# Side-chain replacements in a minibinder for a macro domain protein

The target, a macro domain-containing protein from Eubacteriales: MNIREEQKDLFVVPQGYYLAHCISGDYALGAGIAKQFVDVYNMRYKLHSQYPIPDGEKYAHVGKAILVDNVFNLVTKPRCFQKPTYETLYDALVDMRDYCEEYDIVKIAMPRIGCGLDRLEWDKVYDMLETVFYTTDIEILICTL

The starting binder, 79 residues long: GAAELAALRAEFLQRVLEEAKRDGGDLDELRGMSDEELYRFLARQAFRFAEEDDRMAALTTPRQMEILVREFREILARE

Structure prediction before any mutation:
């Protein structure tokens, strides 16, 4: 596994990268980088269309990675006004890693996930990425502004 | 240093063991895990504990996880 950081727009990374970002299970995508995923991918519509929230539930299952197009939507909190935990981010990252291993996905680009509005500490999230992906050949590109 | 990390690993593993015993006491499930499964289990606990106790963040690296897997198997074998 290899993690590197580059000052780069996540939405212009070369072809061959899958993207990852965090969402709430209610598919709000109303703040932060998730708004760009709505603008560029129509992501909110696609999430509701392809992975509808089950009847009787208020949000998708937390701790899952939902793949739409080449984008992993990491469900780290139930509702948009809540905050993730390191535990829910960990679960979502493991789900993404398992998918990548099964389908031979080897390049992932992402922002500093869980940080900023979600208030997780980047040093701990970086360690989590290392620990979850340690045994893989996956390249992780961290895109910063 | 090394002595402080070893003491912290022991504290962490004892807490994990105590929680496992309290929550239904089925240590045989943990004993049956592969190294990868146990690695995932222990890492999840370390990140969970680090949320409330910054000291535990020192144990969340791949190297410490490898050591923790080995040490926890020794503990489980004695239980």
């Amino acid at each position: 596994m290899n993690i590197r950081e580059e000052q780069k727009d996540l939405f212009v990374v070369p072809q061959g990268y899958y993207l990852a970002h965090c969402i709430s299970g209610d598919y709000a995508l109303g703040a932060g980088i998730a708004k760009q995923f709505v603008d560029v991918y129509n992501m909110r519509y696609k999430l509701h269309s392809q992975y509808p929230i089950p009847d009787g539930e208020k949000y998708a299952h937390v701790g899952k990675a939902i793949l739409v197009d080449n984008v992993f939507n990491l469900v780290t909190k139930p509702r948009c006004f809540q905050k993730p935990t390191y535990e829910t981010l960990y679960d979502a990252l493991v789900d993404m890693r398992d998918y990548c291993e099964e389908y031979d996905i080897v390049k992932i680009a992402m922002p500093r996930i869980g940080c900023g509005l979600d208030r997780l500490e980047w040093d701990k999230v970086y360690d989590m990425l290392e620990t979850v992906f340690y045994t893989t050949d996956i390249e992780i590109l961290i895109c910063t502004l | 240093g090394a002595a402080e990390l070893a003491a912290l690993r022991a504290e962490f593993l004892q807490r994990v063991l105590e929680e496992a015993k309290r929550d239904g006491g089925d240590l045989d499930e943990l004993r049956g895990m592969s190294d990868e499964e146990l690695y995932r289990f222990l890492a999840r606990q370390a990140f969970r504990f680090a949320e409330e106790d910054d000291r535990m963040a020192a144990l969340t690296t791949p190297r410490q996880m490898e050591i923790l897997v080995r040490e926890f198997r020794e503990i489980l074998a004695r239980e």

The site is mostly helical. One stretch of the target presents Tyr86, Glu87, Tyr90, Asp91, Val94 and Arg97, and another presents Lys124, Asp127, Met128, Glu130, Thr131 and Val132. Thr85 and Tyr134 lie in loops.

All structures and effects described here are model predictions, untested by experiment. Each variant is made from and compared with the parent, the best design so far.

## p.Arg44Ile and p.Pro62Gly

Introducing p.Arg44Ile and p.Pro62Gly lowers the binder's predicted affinity. In helix 3, Arg44 packs against target Glu87 and Tyr90 and forms salt bridges with Glu87 and Asp91; isoleucine retains only the Glu87 packing. In helix 5, glycine trades proline's packing on target Glu130, Thr131 and Tyr134 for a backbone hydrogen bond to Glu130. Either loss could be responsible.

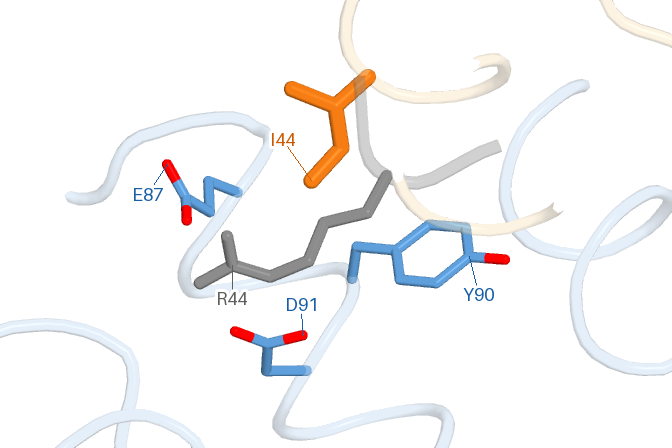
p.Arg44Ile beside target Glu87, Tyr90 and Asp91, with the old side chain gray, the new one orange and target residues blue. Dashes in these pictures mark polar contacts in a single prediction; the text follows the consensus of the predictions, so the two can differ.

## p.Arg44Tyr and p.Thr60Asn

Together, p.Arg44Tyr and p.Thr60Asn are predicted to be strongly unfavorable. The model finds no reliable placement for the binder. Tyrosine cannot reproduce arginine's salt bridges, and asparagine may disturb the backbone hydrogen bond from Thr60, in helix 4, to target Thr131. Their effects cannot be separated.

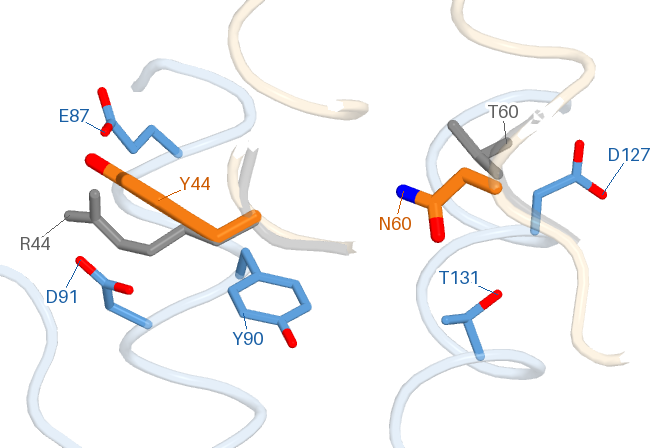
p.Arg44Tyr and p.Thr60Asn laid onto the parent's pose, near target Glu87, Tyr90, Asp91 and Thr131.

## p.Pro62Glu

The p.Pro62Glu variant is expected to bind far less avidly than the parent. Its position on the target becomes uncertain. A carboxylate in place of proline's nonpolar ring would lie near target Glu130, so charge repulsion is a plausible cause.

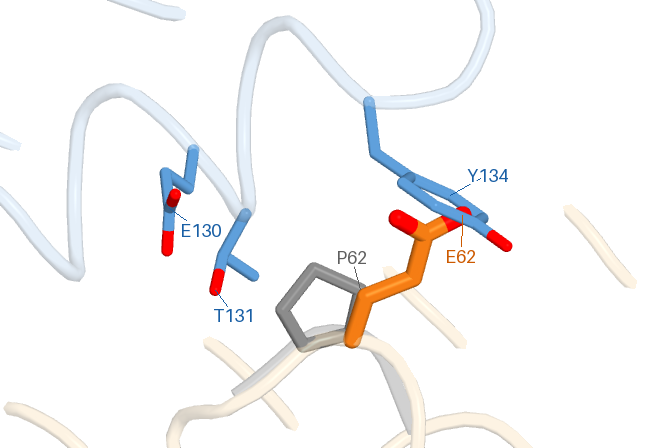
p.Pro62Glu laid onto the parent's pose, near target Glu130, Thr131 and Tyr134.

## p.Phe47Ala

According to the model, p.Phe47Ala severely impairs recognition. No convincing complex emerges. Phe47 reaches from helix 3 to target Tyr90, Asp127, Met128 and Thr131, spanning both helical stretches, and a methyl group presumably leaves that space unfilled.

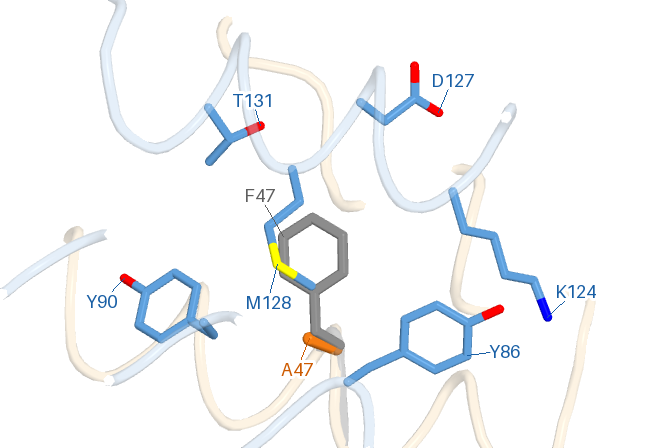
p.Phe47Ala laid onto the parent's pose, among target Tyr86, Tyr90, Met128 and Thr131.

## p.Ala43Gly and p.Phe47His

Combining p.Ala43Gly with p.Phe47His produces much weaker predicted binding. Again the placement is unreliable. Glycine removes the methyl resting on target Tyr90 and tends to destabilize helices, while histidine is smaller and more polar than phenylalanine. Both may contribute.

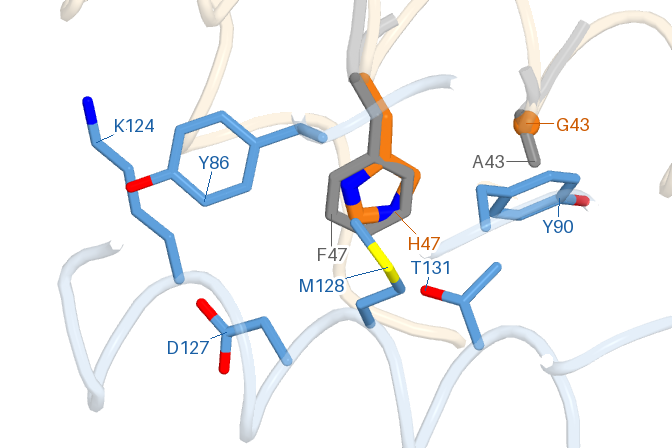
p.Phe47His and p.Ala43Gly near target Tyr86, Tyr90, Met128 and Thr131.

## p.Arg40Phe

The p.Arg40Phe variant binds more tightly than the parent in the model. Arg40, in helix 3, packs on target Val94 and pairs with Asp98, but lies near the similarly charged Arg97. Phenylalanine keeps the backbone hydrogen bond to Tyr90 and packs against Arg97 and Val132. Relieving repulsion and adding a ring apparently outweigh the lost salt bridge. This variant becomes the parent.

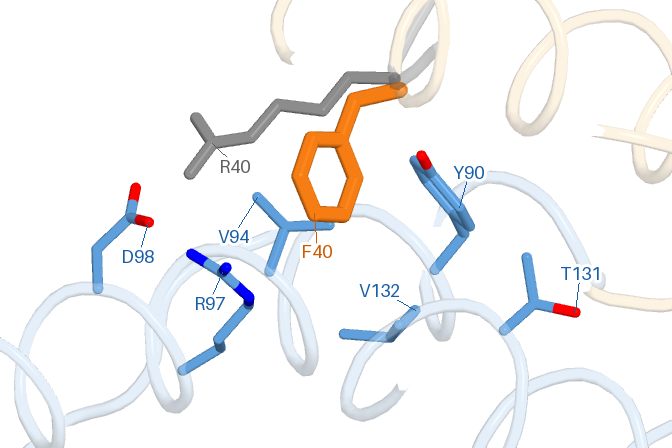
p.Arg40Phe beside target Tyr90, Val94, Arg97, Asp98 and Val132.

## p.Glu51Asp

Introducing p.Glu51Asp raises predicted affinity. Both acids in this helix 3 position pack on target Thr85 and Tyr86 and accept a hydrogen bond from the Tyr86 backbone. The shorter aspartate also engages the Glu87 backbone, which seems to compensate for approaching that residue's negative charge. Binder Phe47 meanwhile exchanges target Thr131 for Tyr86. The replacement is carried forward.

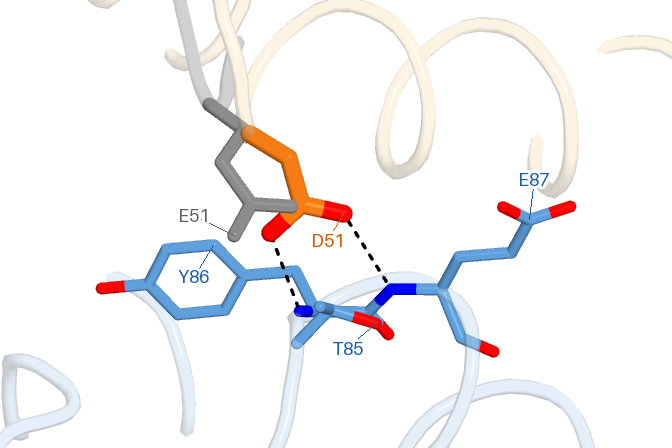
p.Glu51Asp beside target Thr85, Tyr86 and Glu87.

## p.Glu4Ala

The p.Glu4Ala replacement has essentially no predicted effect. Neither side chain at this helix 1 position makes lasting contact with the target. The parent keeps Glu4.

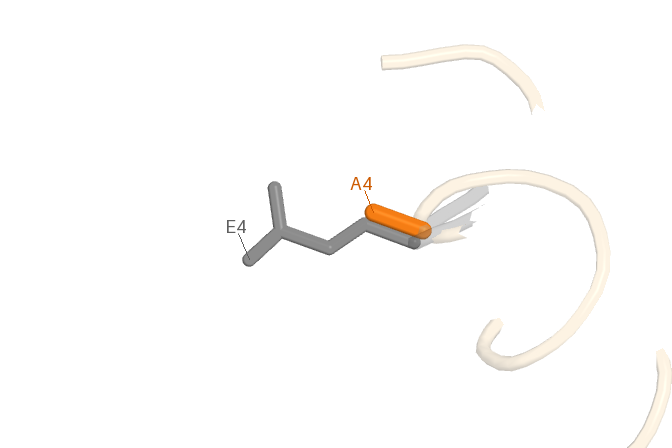
p.Glu4Ala, with no target residue close enough to draw.

## p.Phe47Thr

The p.Phe47Thr variant is expected to bind less avidly than the parent. Threonine still touches target Tyr86 and Tyr90 but no longer reaches Met128, again suggesting a need for nonpolar bulk. Elsewhere, binder Phe40 and Thr61 gain packing, while Glu36 loses its salt bridge to target Arg97.

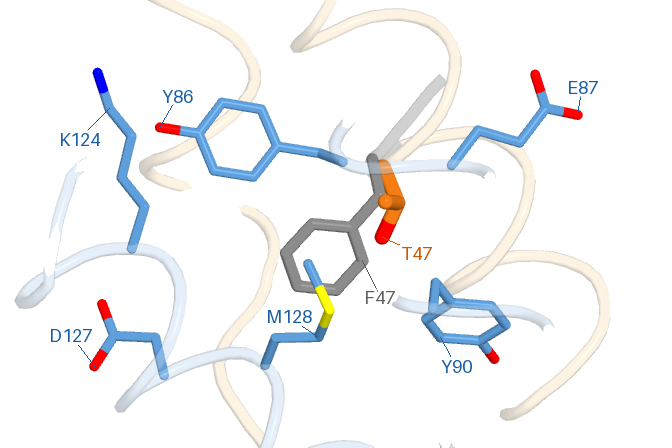
p.Phe47Thr among target Tyr86, Tyr90 and Met128.

## p.Asp54Gln and p.Pro62Trp

In the model, p.Asp54Gln with p.Pro62Trp leaves recognition about unchanged. In helix 4, glutamine sheds both a salt bridge to target Lys124 and an unfavorable proximity to Glu121. Tryptophan keeps proline's packing on target Tyr134 and makes a backbone hydrogen bond to Thr131. Position 62 thus seems to accept another uncharged ring, although opposing effects could be canceling. Neither replacement is kept.

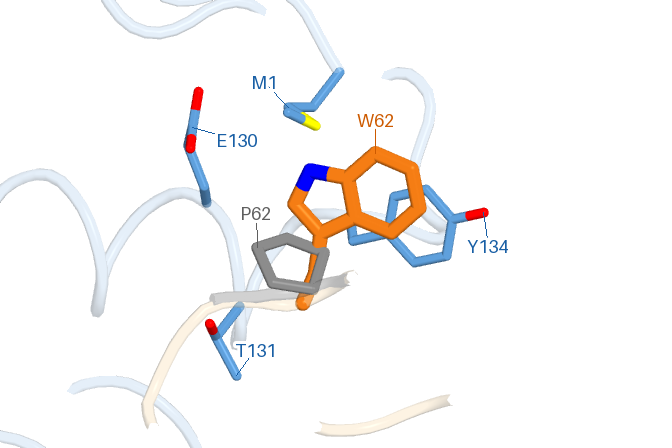
p.Pro62Trp near target Glu130, Thr131 and Tyr134.

## p.Tyr39Ala

The predicted result of p.Tyr39Ala is much weaker binding. Tyr39, in helix 3, packs on target Thr131 and hydrogen-bonds to its backbone. Alanine does neither and only grazes Tyr134. The bridge from binder Glu36 to target Arg97 also disappears.

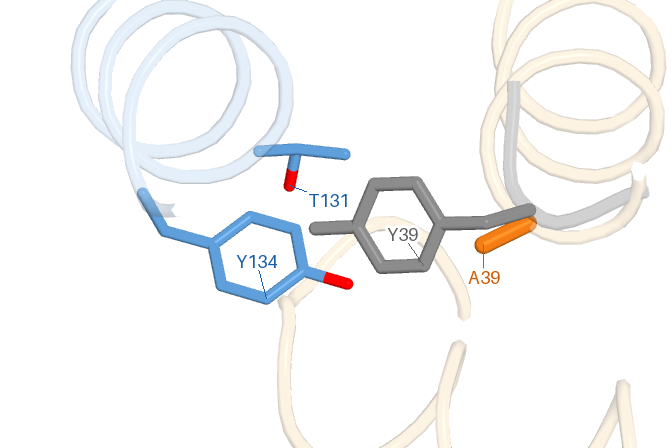
p.Tyr39Ala beside target Thr131 and Tyr134.

## p.Tyr39Lys

The p.Tyr39Lys variant binds far less tightly than the parent in the model. Lysine also misses target Thr131, merely brushing Tyr134. Binder Glu36 again loses its bridge, and Pro62 stops packing on target Thr131 and Tyr134. Length alone apparently cannot substitute for tyrosine's ring and hydroxyl.

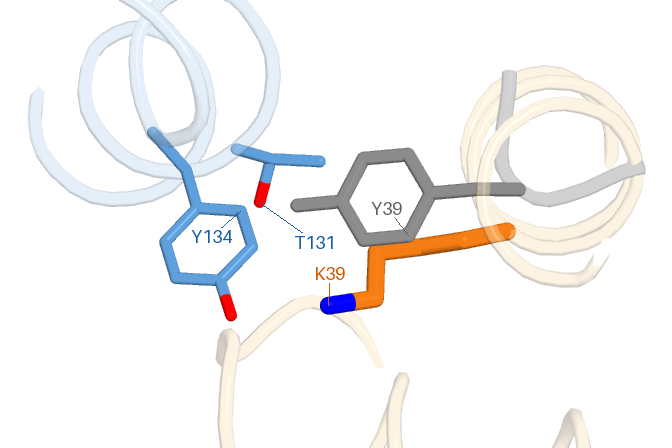
p.Tyr39Lys beside target Thr131 and Tyr134.

## p.Glu36Ser and p.Ala43His

Introducing p.Glu36Ser and p.Ala43His sharply lowers predicted affinity. Serine, in helix 3, gives up the bridge to target Arg97. Histidine packs against and hydrogen-bonds to target Tyr90 and Thr131, but binder Tyr39 and Phe40 lose their own hydrogen bonds to those residues. The larger side chain may be displacing its neighbors, though this pair does not isolate it.

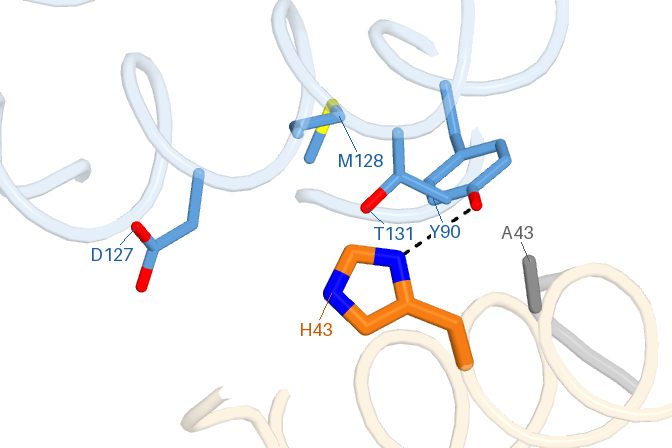
p.Ala43His among target Tyr90, Asp127, Met128 and Thr131.

## p.Ala50Leu and p.Glu66Leu

Together, p.Ala50Leu and p.Glu66Leu are predicted to be favorable. Ala50, in helix 3, has no persistent target contact in the parent, whereas leucine reaches Tyr86 and Lys124. In helix 5, Leu66 keeps glutamate's packing on target Tyr134 without its hydrogen bond. Added hydrophobic contact may explain the gain, but neither replacement can be credited alone. Both enter the parent.

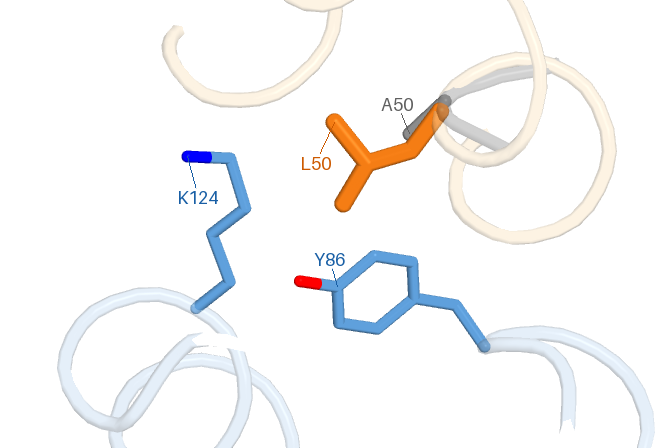
p.Ala50Leu beside target Tyr86 and Lys124.

## p.Ala43Ile

The p.Ala43Ile variant is expected to bind far less avidly than the parent. The model cannot settle on a bound arrangement. Alanine already touches target Tyr90, so a branched side chain probably does not fit, consistent with the crowding suspected for histidine.

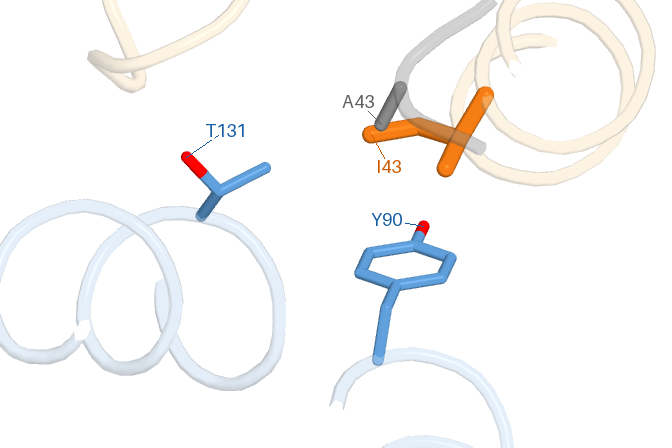
p.Ala43Ile near target Tyr90 and Thr131.

## p.Leu50Pro

According to the model, p.Leu50Pro severely impairs recognition. Proline loses leucine's packing on target Tyr86 and scarcely reaches Lys124. Binder Phe47 also leaves Tyr86, and Asp51 loses its Thr85 packing and Tyr86 hydrogen bond, although Asp54 gains a bridge to Lys124. Proline lacks a backbone amide hydrogen and probably distorts helix 3.

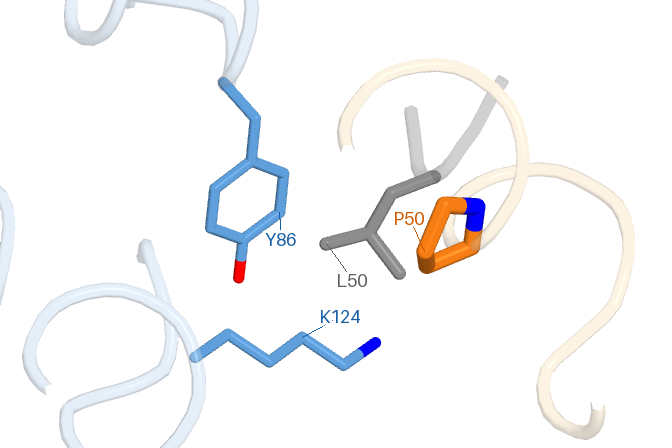
p.Leu50Pro beside target Tyr86 and Lys124.

## p.Glu36Thr

With p.Glu36Thr, predicted binding is about unaltered. The salt bridge to target Arg97 vanishes, and binder Phe40 gains contact with target Thr135. The bridge therefore looks dispensable, which points toward histidine as the problem in the earlier p.Glu36Ser and p.Ala43His pair. The parent keeps Glu36.

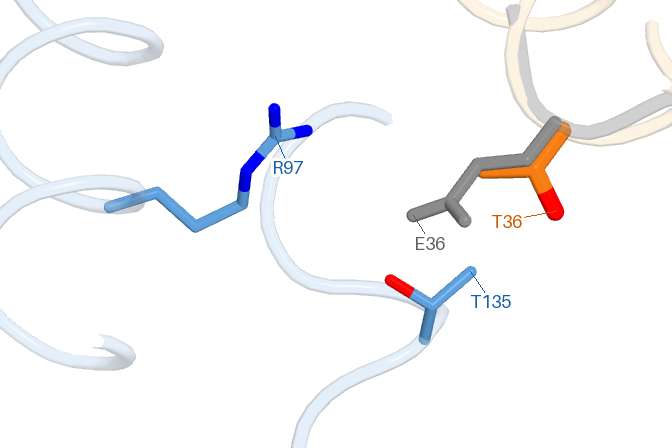
p.Glu36Thr near target Arg97 and Thr135.

## p.Phe40Tyr

The p.Phe40Tyr variant binds about as tightly as the parent in the model. Tyrosine preserves phenylalanine's contacts, adds packing on target Val94 and Thr135, and hydrogen-bonds to Arg97, Thr135 and the Val132 backbone. The contacts do not explain why no gain follows. Phe40 stays.

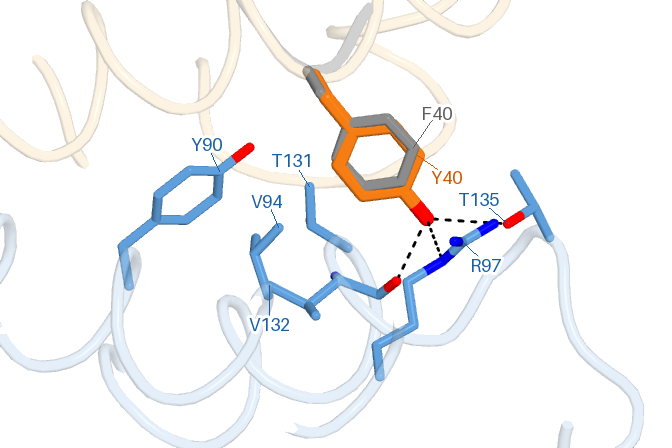
p.Phe40Tyr among target Val94, Arg97, Val132 and Thr135.

## The resulting design

The best design overall carries p.Arg40Phe, p.Ala50Leu, p.Glu51Asp and p.Glu66Leu: GAAELAALRAEFLQRVLEEAKRDGGDLDELRGMSDEELYFFLARQAFRFLDEDDRMAALTTPRQMLILVREFREILARE

It is predicted to bind far better than the starting binder, and its interface is modeled with confidence.

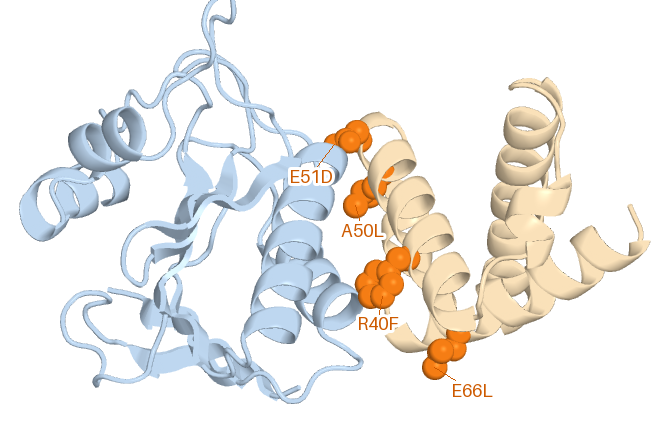
The final complex, with the target pale blue, the binder pale orange and side chains that differ from the start as orange spheres.

## What the target wants

The predictions favor an interface carried by an unbroken helix 3 with aromatic side chains at binder positions 39, 40 and 47. Tyr39 engages target Thr131, phenylalanine or tyrosine at 40 lies against Arg97 and Val132, and Phe47 meets Tyr86, Tyr90 and Met128. Between these rings, position 43 favors a small alanine, and aspartate at 51 suits the backbone of target Tyr86 and Glu87.

Leucines at binder positions 50 and 66 are favored as a pair. Arg44 appears worth keeping opposite target Glu87 and Asp91, although it is never replaced alone. Position 62 seems to suit an uncharged ring against target Tyr134, while Glu4 and Glu36 tolerate replacement.

The predictions argue against losing the ring at 39 or 47, adding bulk at 43, placing proline at 50, or putting like charges where binder positions 40 and 62 face target Arg97 and Glu130.